# Design review: a minibinder for a Ras-associating domain

The target was a Ras-associating domain-containing protein from the fish group Clupeocephala; the sequence used may be a single domain of it.

Target sequence: MELKVWVDGALRVVCGLSQNTSCQDVVISLAQAIGQTGRYVLIMKVRGTERPLVADECPLQQLVQLGQLASEVQFILRRNGSVLRNGPQEEEISAVK

Starting binder, 84 residues: NNFFSENEEMLVGHFTAKDENGKEEIPIIIPLKVSKSKSEKKEKKRAKRLFKELEKKYPSKEMKKEAKKTLKKILKMIKKIFNQ

The site comprised an exposed target strand around R12 to C15 and a helix running through D25, S29 and A33. The binder's second strand paired with the target strand, its first strand lay against the helix, and the end of its first helix reached target E2.

All structures and binding effects described here were computed, and none was measured. Each step made replacements in the best binder so far, called the incumbent, and was judged against it.

## Step 1: M10F/I29L/I30V

Binder M10, in the first strand, rested on target D25. In the second strand, binder I29 lay against target R12, V14, S29 and A33 and made backbone hydrogen bonds to V13 and C15, while binder I30 grazed C15.

With M10F/I29L/I30V, predicted binding weakened sharply. L29 kept the backbone pairing but traded target S29 for L30, V30 still grazed C15, and binder F10 and F4 gained contact with target I28. These modest changes did not explain the loss, and no single replacement could be blamed.

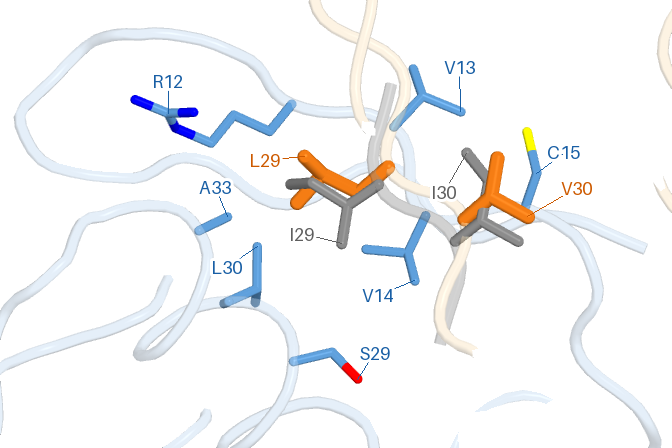
I29L/I30V beside target R12 to C15, S29, L30 and A33, with old side chains gray, new ones orange and target residues blue. Dashes in these pictures mark polar contacts in a single prediction; the description keeps to bonds found in a majority of the models.

## Step 2: E9Y

Binder E9, in the first strand, had no lasting contact with the target.

The E9Y variant was predicted to be a far weaker binder than the incumbent. It had no reliable bound position, so contacts offered no explanation.

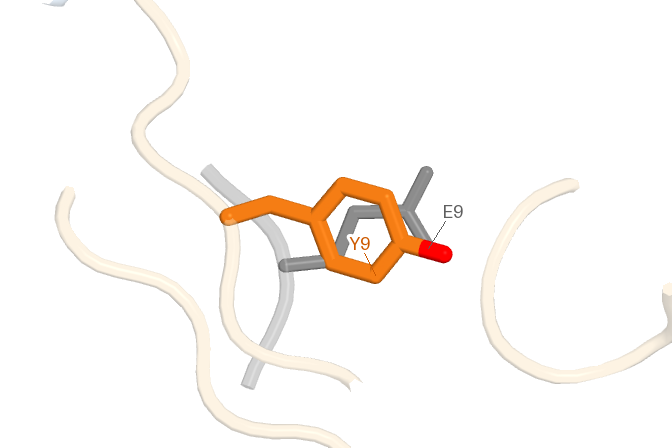
E9Y laid onto the incumbent's pose, with no target residue near enough to draw.

## Step 3: M10Q

Binder M10, which leaned on target D25, became a polar residue of similar length.

Computed binding of the M10Q variant was much weaker than the incumbent's. Q10 hydrogen-bonded to target S29 and the backbone of D25. Those bonds may not have repaid the cost of stripping water from an amide and losing methionine's nonpolar contact.

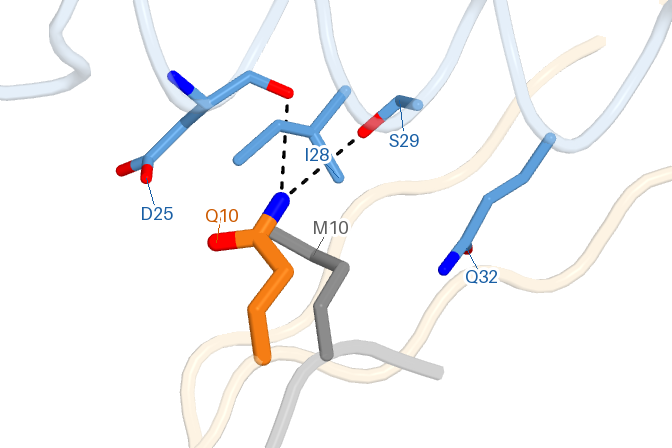
M10Q with target D25, I28, S29 and Q32.

## Step 4: P27W

Binder P27, in the second strand, sat against target R12 and shared a backbone hydrogen bond with V13.

Between P27W and the incumbent, the predicted advantage went heavily to the incumbent. The variant could not be placed with confidence. Tryptophan's large ring may have been hard to accommodate beside the paired strands.

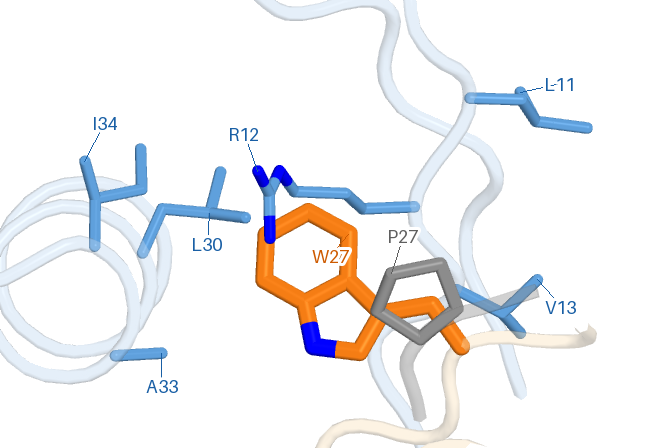
P27W laid onto the incumbent's pose, near target L11, R12, V13, L30, A33 and I34.

## Step 5: M10N

Asparagine took the place of binder M10 and its contact with target D25.

With M10N in place, modelled binding fell steeply. N10 left D25 and only brushed target Q32. Together with M10Q, this suggested that the position preferred a long, nonpolar side chain to an amide of either length.

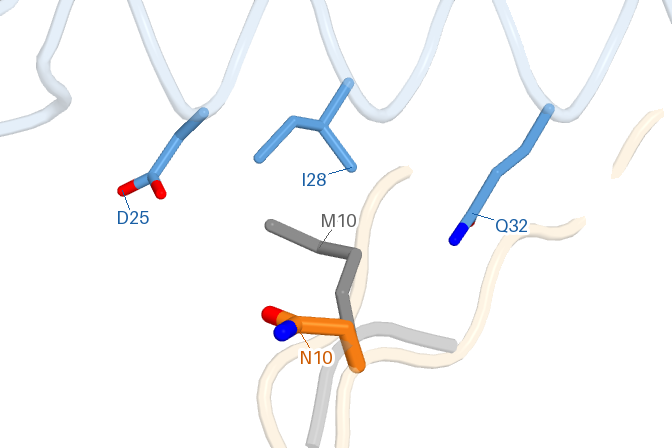
M10N with target D25, I28 and Q32.

## Step 6: P27E

Binder P27, lying against target R12 and backbone-bonded to V13, became glutamate.

With P27E, predicted binding improved, and the variant became the incumbent. E27 kept both contacts and added a salt bridge to R12, while binder K33 settled against target D25, already its salt-bridge partner. Placing a negative charge beside the arginine was the likely benefit.

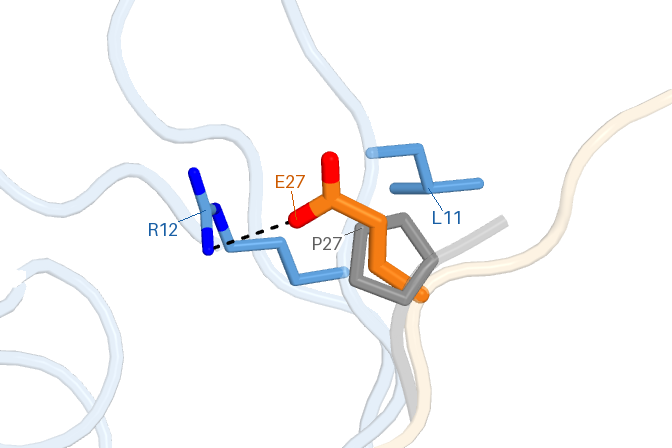
P27E with target L11 and R12.

## Step 7: E27I

Binder E27, which held the salt bridge to target R12 and the backbone bond to V13, became isoleucine.

The E27I variant was modelled as a much weaker binder than the incumbent, with no dependable pose. Lost charge could hardly be the whole reason, since proline had supported a complex. Like tryptophan, isoleucine may have brought hydrophobic bulk that this spot did not suit.

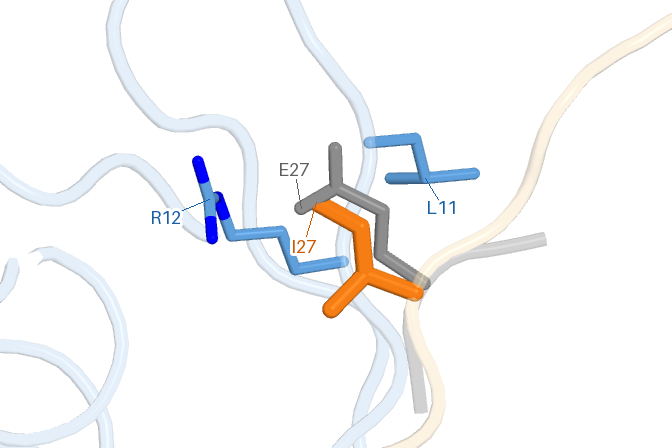
E27I laid onto the incumbent's pose, beside target L11 and R12.

## Step 8: M10A/I29H/K57S

Binder M10 touched target D25, and binder K57 formed a salt bridge with target E2. Binder I29, backbone-paired with V13 and C15, nestled among target R12, V14, S29, L30 and A33.

This variant's predicted binding was far below the incumbent's, and its position on the target was uncertain. Shortening M10, putting a polar ring in a largely nonpolar patch and removing a charge pair could each have contributed.

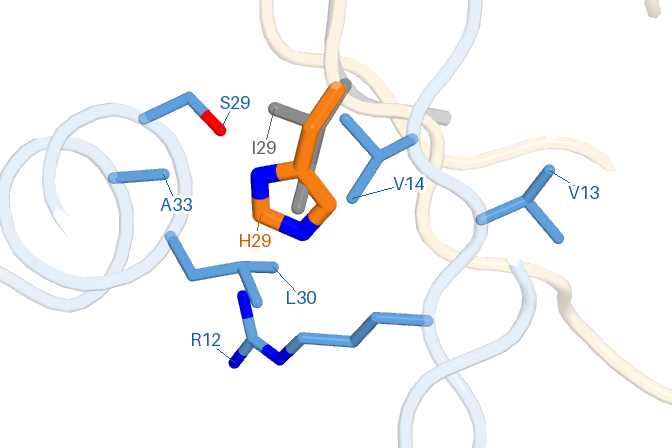
I29H with target R12, V13, V14, S29, L30 and A33.

## Step 9: F4Y

Binder F4, in the N-terminal loop, lay on I28 of the target helix.

In the computed comparison, the advantage went to F4Y, which joined P27E in the incumbent. Y4 stayed on target I28 and hydrogen-bonded to D25. The added hydroxyl probably helped by reaching a polar partner without sacrificing the ring's contact.

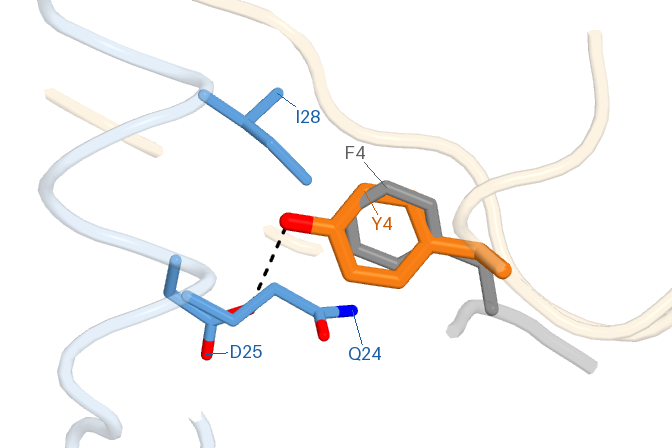
F4Y with target Q24, D25 and I28.

## Step 10: E9Y/E27P/I29V

Binder E9 had no persistent partner, E27 was paired with target R12, and I29 filled the patch around target V14 and A33.

With these replacements in place, predicted binding dropped greatly, and no convincing pose emerged. E27P undid an earlier gain, E9Y had fared poorly alone, and valine offered less side chain to fill the patch. Their shares could not be separated.

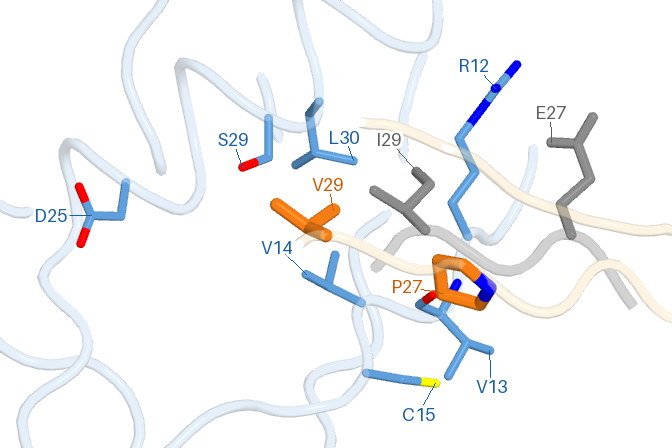
I29V and E27P laid onto the incumbent's pose, near target R12 to C15, D25, S29 and L30.

## Step 11: F3I/K57N/Y58V

Binder F3 touched target I28 and V96, and its backbone hydrogen-bonded to Q24. Binder K57 and Y58 held target E2 by a salt bridge and a hydrogen bond, respectively.

With F3I/K57N/Y58V, predicted binding held about steady, and the incumbent stayed. I3 touched only target Q24, while N57 and V58 let go of E2. The lost contacts therefore seemed peripheral, perhaps because water could readily replace the polar ones.

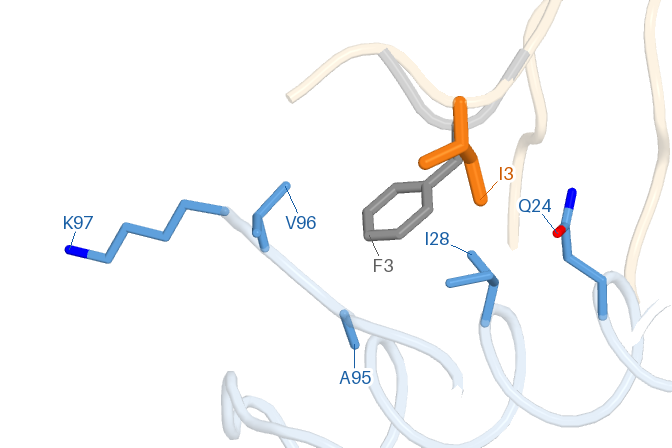
F3I with target Q24, I28, A95, V96 and K97.

## Step 12: E9Y

Binder E9, still without a steady target contact, became tyrosine, this time alongside Y4 and E27.

The E9Y variant was predicted to bind far more weakly than the incumbent. Its placement was again unreliable, leaving the cause unclear.

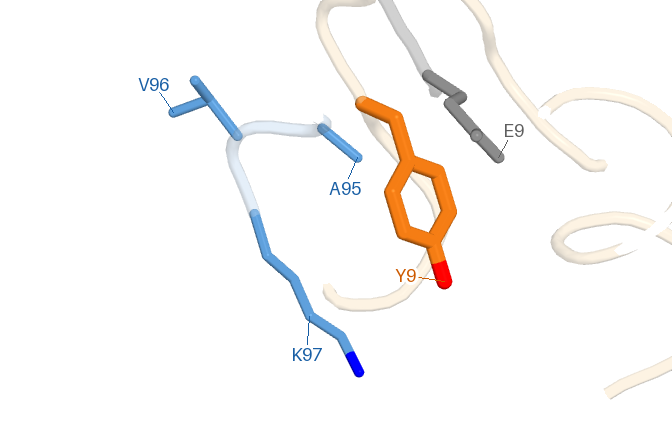
E9Y with target A95, V96 and K97.

## Step 13: E6D

Binder E6, in the N-terminal loop, made no sustained contact with the target.

Modelled binding of the E6D variant was on par with the incumbent's, and the replacement was not kept. D6 also stayed clear of the target, so shortening the side chain while keeping its charge presumably mattered little.

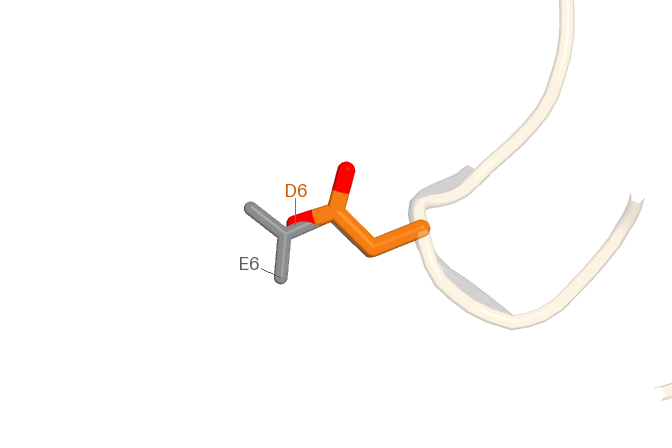
E6D, with no target residue near enough to draw.

## Step 14: F3L/H14S/S35K

Binder F3 contacted target Q24, I28 and V96. Binder H14 rested on target A33, and binder S35 had no regular partner.

Against the incumbent, the prediction was roughly a tie, and nothing was carried forward. L3 touched only Q24, S14 skimmed A33, and K35 found no partner. Binder E27 lost its salt bridge to target R12, P31 left L17, and K57 no longer lay against E2. The contacts did not explain why so many losses cost so little.

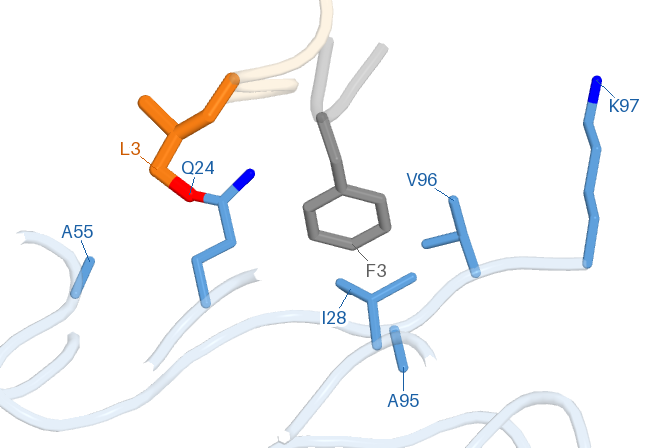
F3L with target Q24, I28, A55, A95, V96 and K97.

## Step 15: F3L

Binder F3, with its contacts to target Q24, I28 and V96, was now replaced on its own.

With F3L in place, computed binding stayed about level, so the incumbent kept phenylalanine. L3 merely grazed Q24, and binder K57 again eased off target E2. The aromatic ring appeared dispensable in this pose.

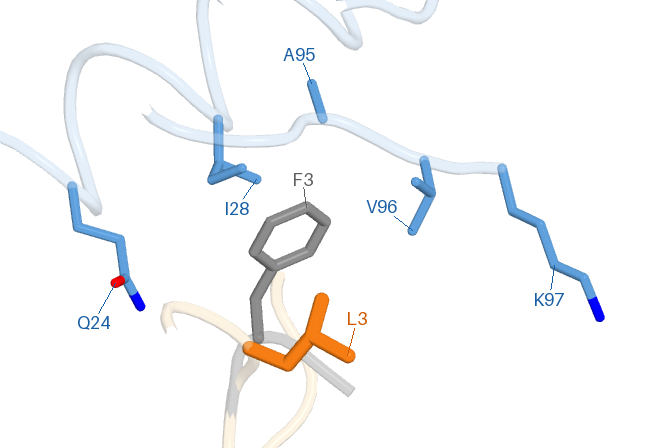
F3L with target Q24, I28, A95, V96 and K97.

## Step 16: E9Y/P31A/E55M

Binder P31, in the second strand, lay against target V14, L17 and S29. Neither binder E9 nor E55, in the first helix, had a steady target contact.

With E9Y/P31A/E55M, predicted binding improved, and all three replacements entered the incumbent. The pose shifted. A31 gave up proline's side-chain contacts but made a backbone hydrogen bond to target C15, and Y9 lay against target K97. M55 had no lasting contact.

Binder N2 and the F3 backbone also reached target K97, and Y4 reached V96. Meanwhile, binder F3 lost its bond to target Q24, E27 its salt bridge to R12, and I29 its contact with S29.

Alanine has the backbone NH that proline lacks, which plausibly extended the strand pairing. No replacement could take sole credit, but E9Y, so costly alone, evidently depended on its context.

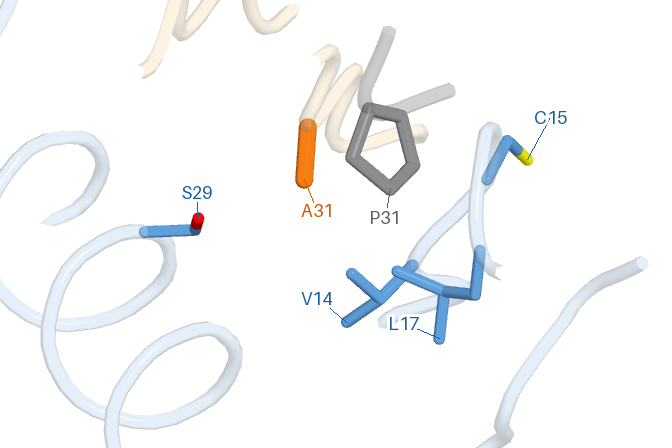
P31A with target V14, C15, L17 and S29.

## Step 17: V12I

Binder V12, in the first strand, touched target S29, Q32 and A33 and was backbone-bonded to S94.

The V12I variant was essentially no different from the incumbent in predicted binding and was not adopted. I12 kept S29, Q32 and the S94 bond, left A33, and reached target I28 and V96. Binder H14 gained target E92 and binder I29 regained S29, but binder E66 came close to the like-charged E92. Gains and penalties may have cancelled.

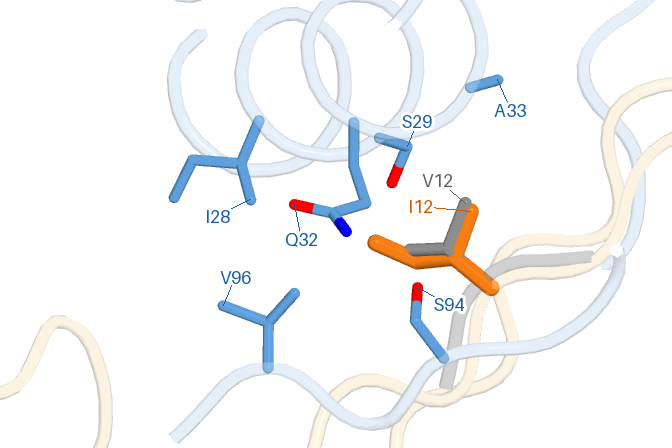
V12I with target I28, S29, Q32, A33, S94 and V96.

## The resulting design

The best design came from step 16 and carried F4Y/E9Y/P27E/P31A/E55M.

Final binder: NNFYSENEYMLVGHFTAKDENGKEEIEIIIALKVSKSKSEKKEKKRAKRLFKELMKKYPSKEMKKEAKKTLKKILKMIKKIFNQ

It was predicted to bind far better than the start, with a confidently modelled interface. Besides the original strand pairing, its first strand ran along the target's C-terminal segment, making backbone bonds to E92, S94 and V96. On its second helix, K69 and K73 formed salt bridges with target E92, while T70, I74 and M77 covered I93.

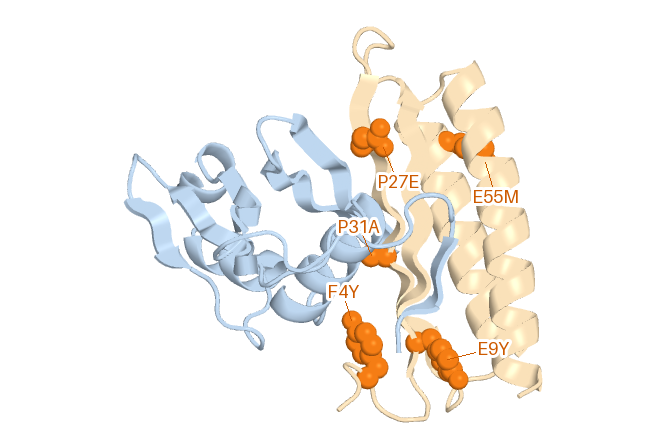
The whole final complex, with the target pale blue, the binder pale orange and side chains that differ from the start as orange spheres.

## What this target wants from a binder

The predictions favored backbone pairing on both sides: the binder's second strand with target V13 and C15, and its first strand with target E92 to V96. Position 31 offered a backbone NH in the best design, though that benefit was never isolated.

Among binder side chains, the clearest predicted preferences were glutamate at 27, beside target R12, and tyrosine at 4, spanning target I28 and D25. The glutamate's salt bridge did not persist in every good pose. Methionine was favored at 10, and valine or isoleucine served at 12. Isoleucine remained the safest choice at 29, over target V14 and A33, although its poorly performing alternatives all came with other replacements.

The predictions argued against amides at binder position 10, bulky hydrophobic residues at 27, and E9Y without P31A/E55M. Binder positions 3, 6, 14, 35, 57 and 58 tolerated the replacements tried in steps 11 and 13 to 15, but only the pose before the shift was tested.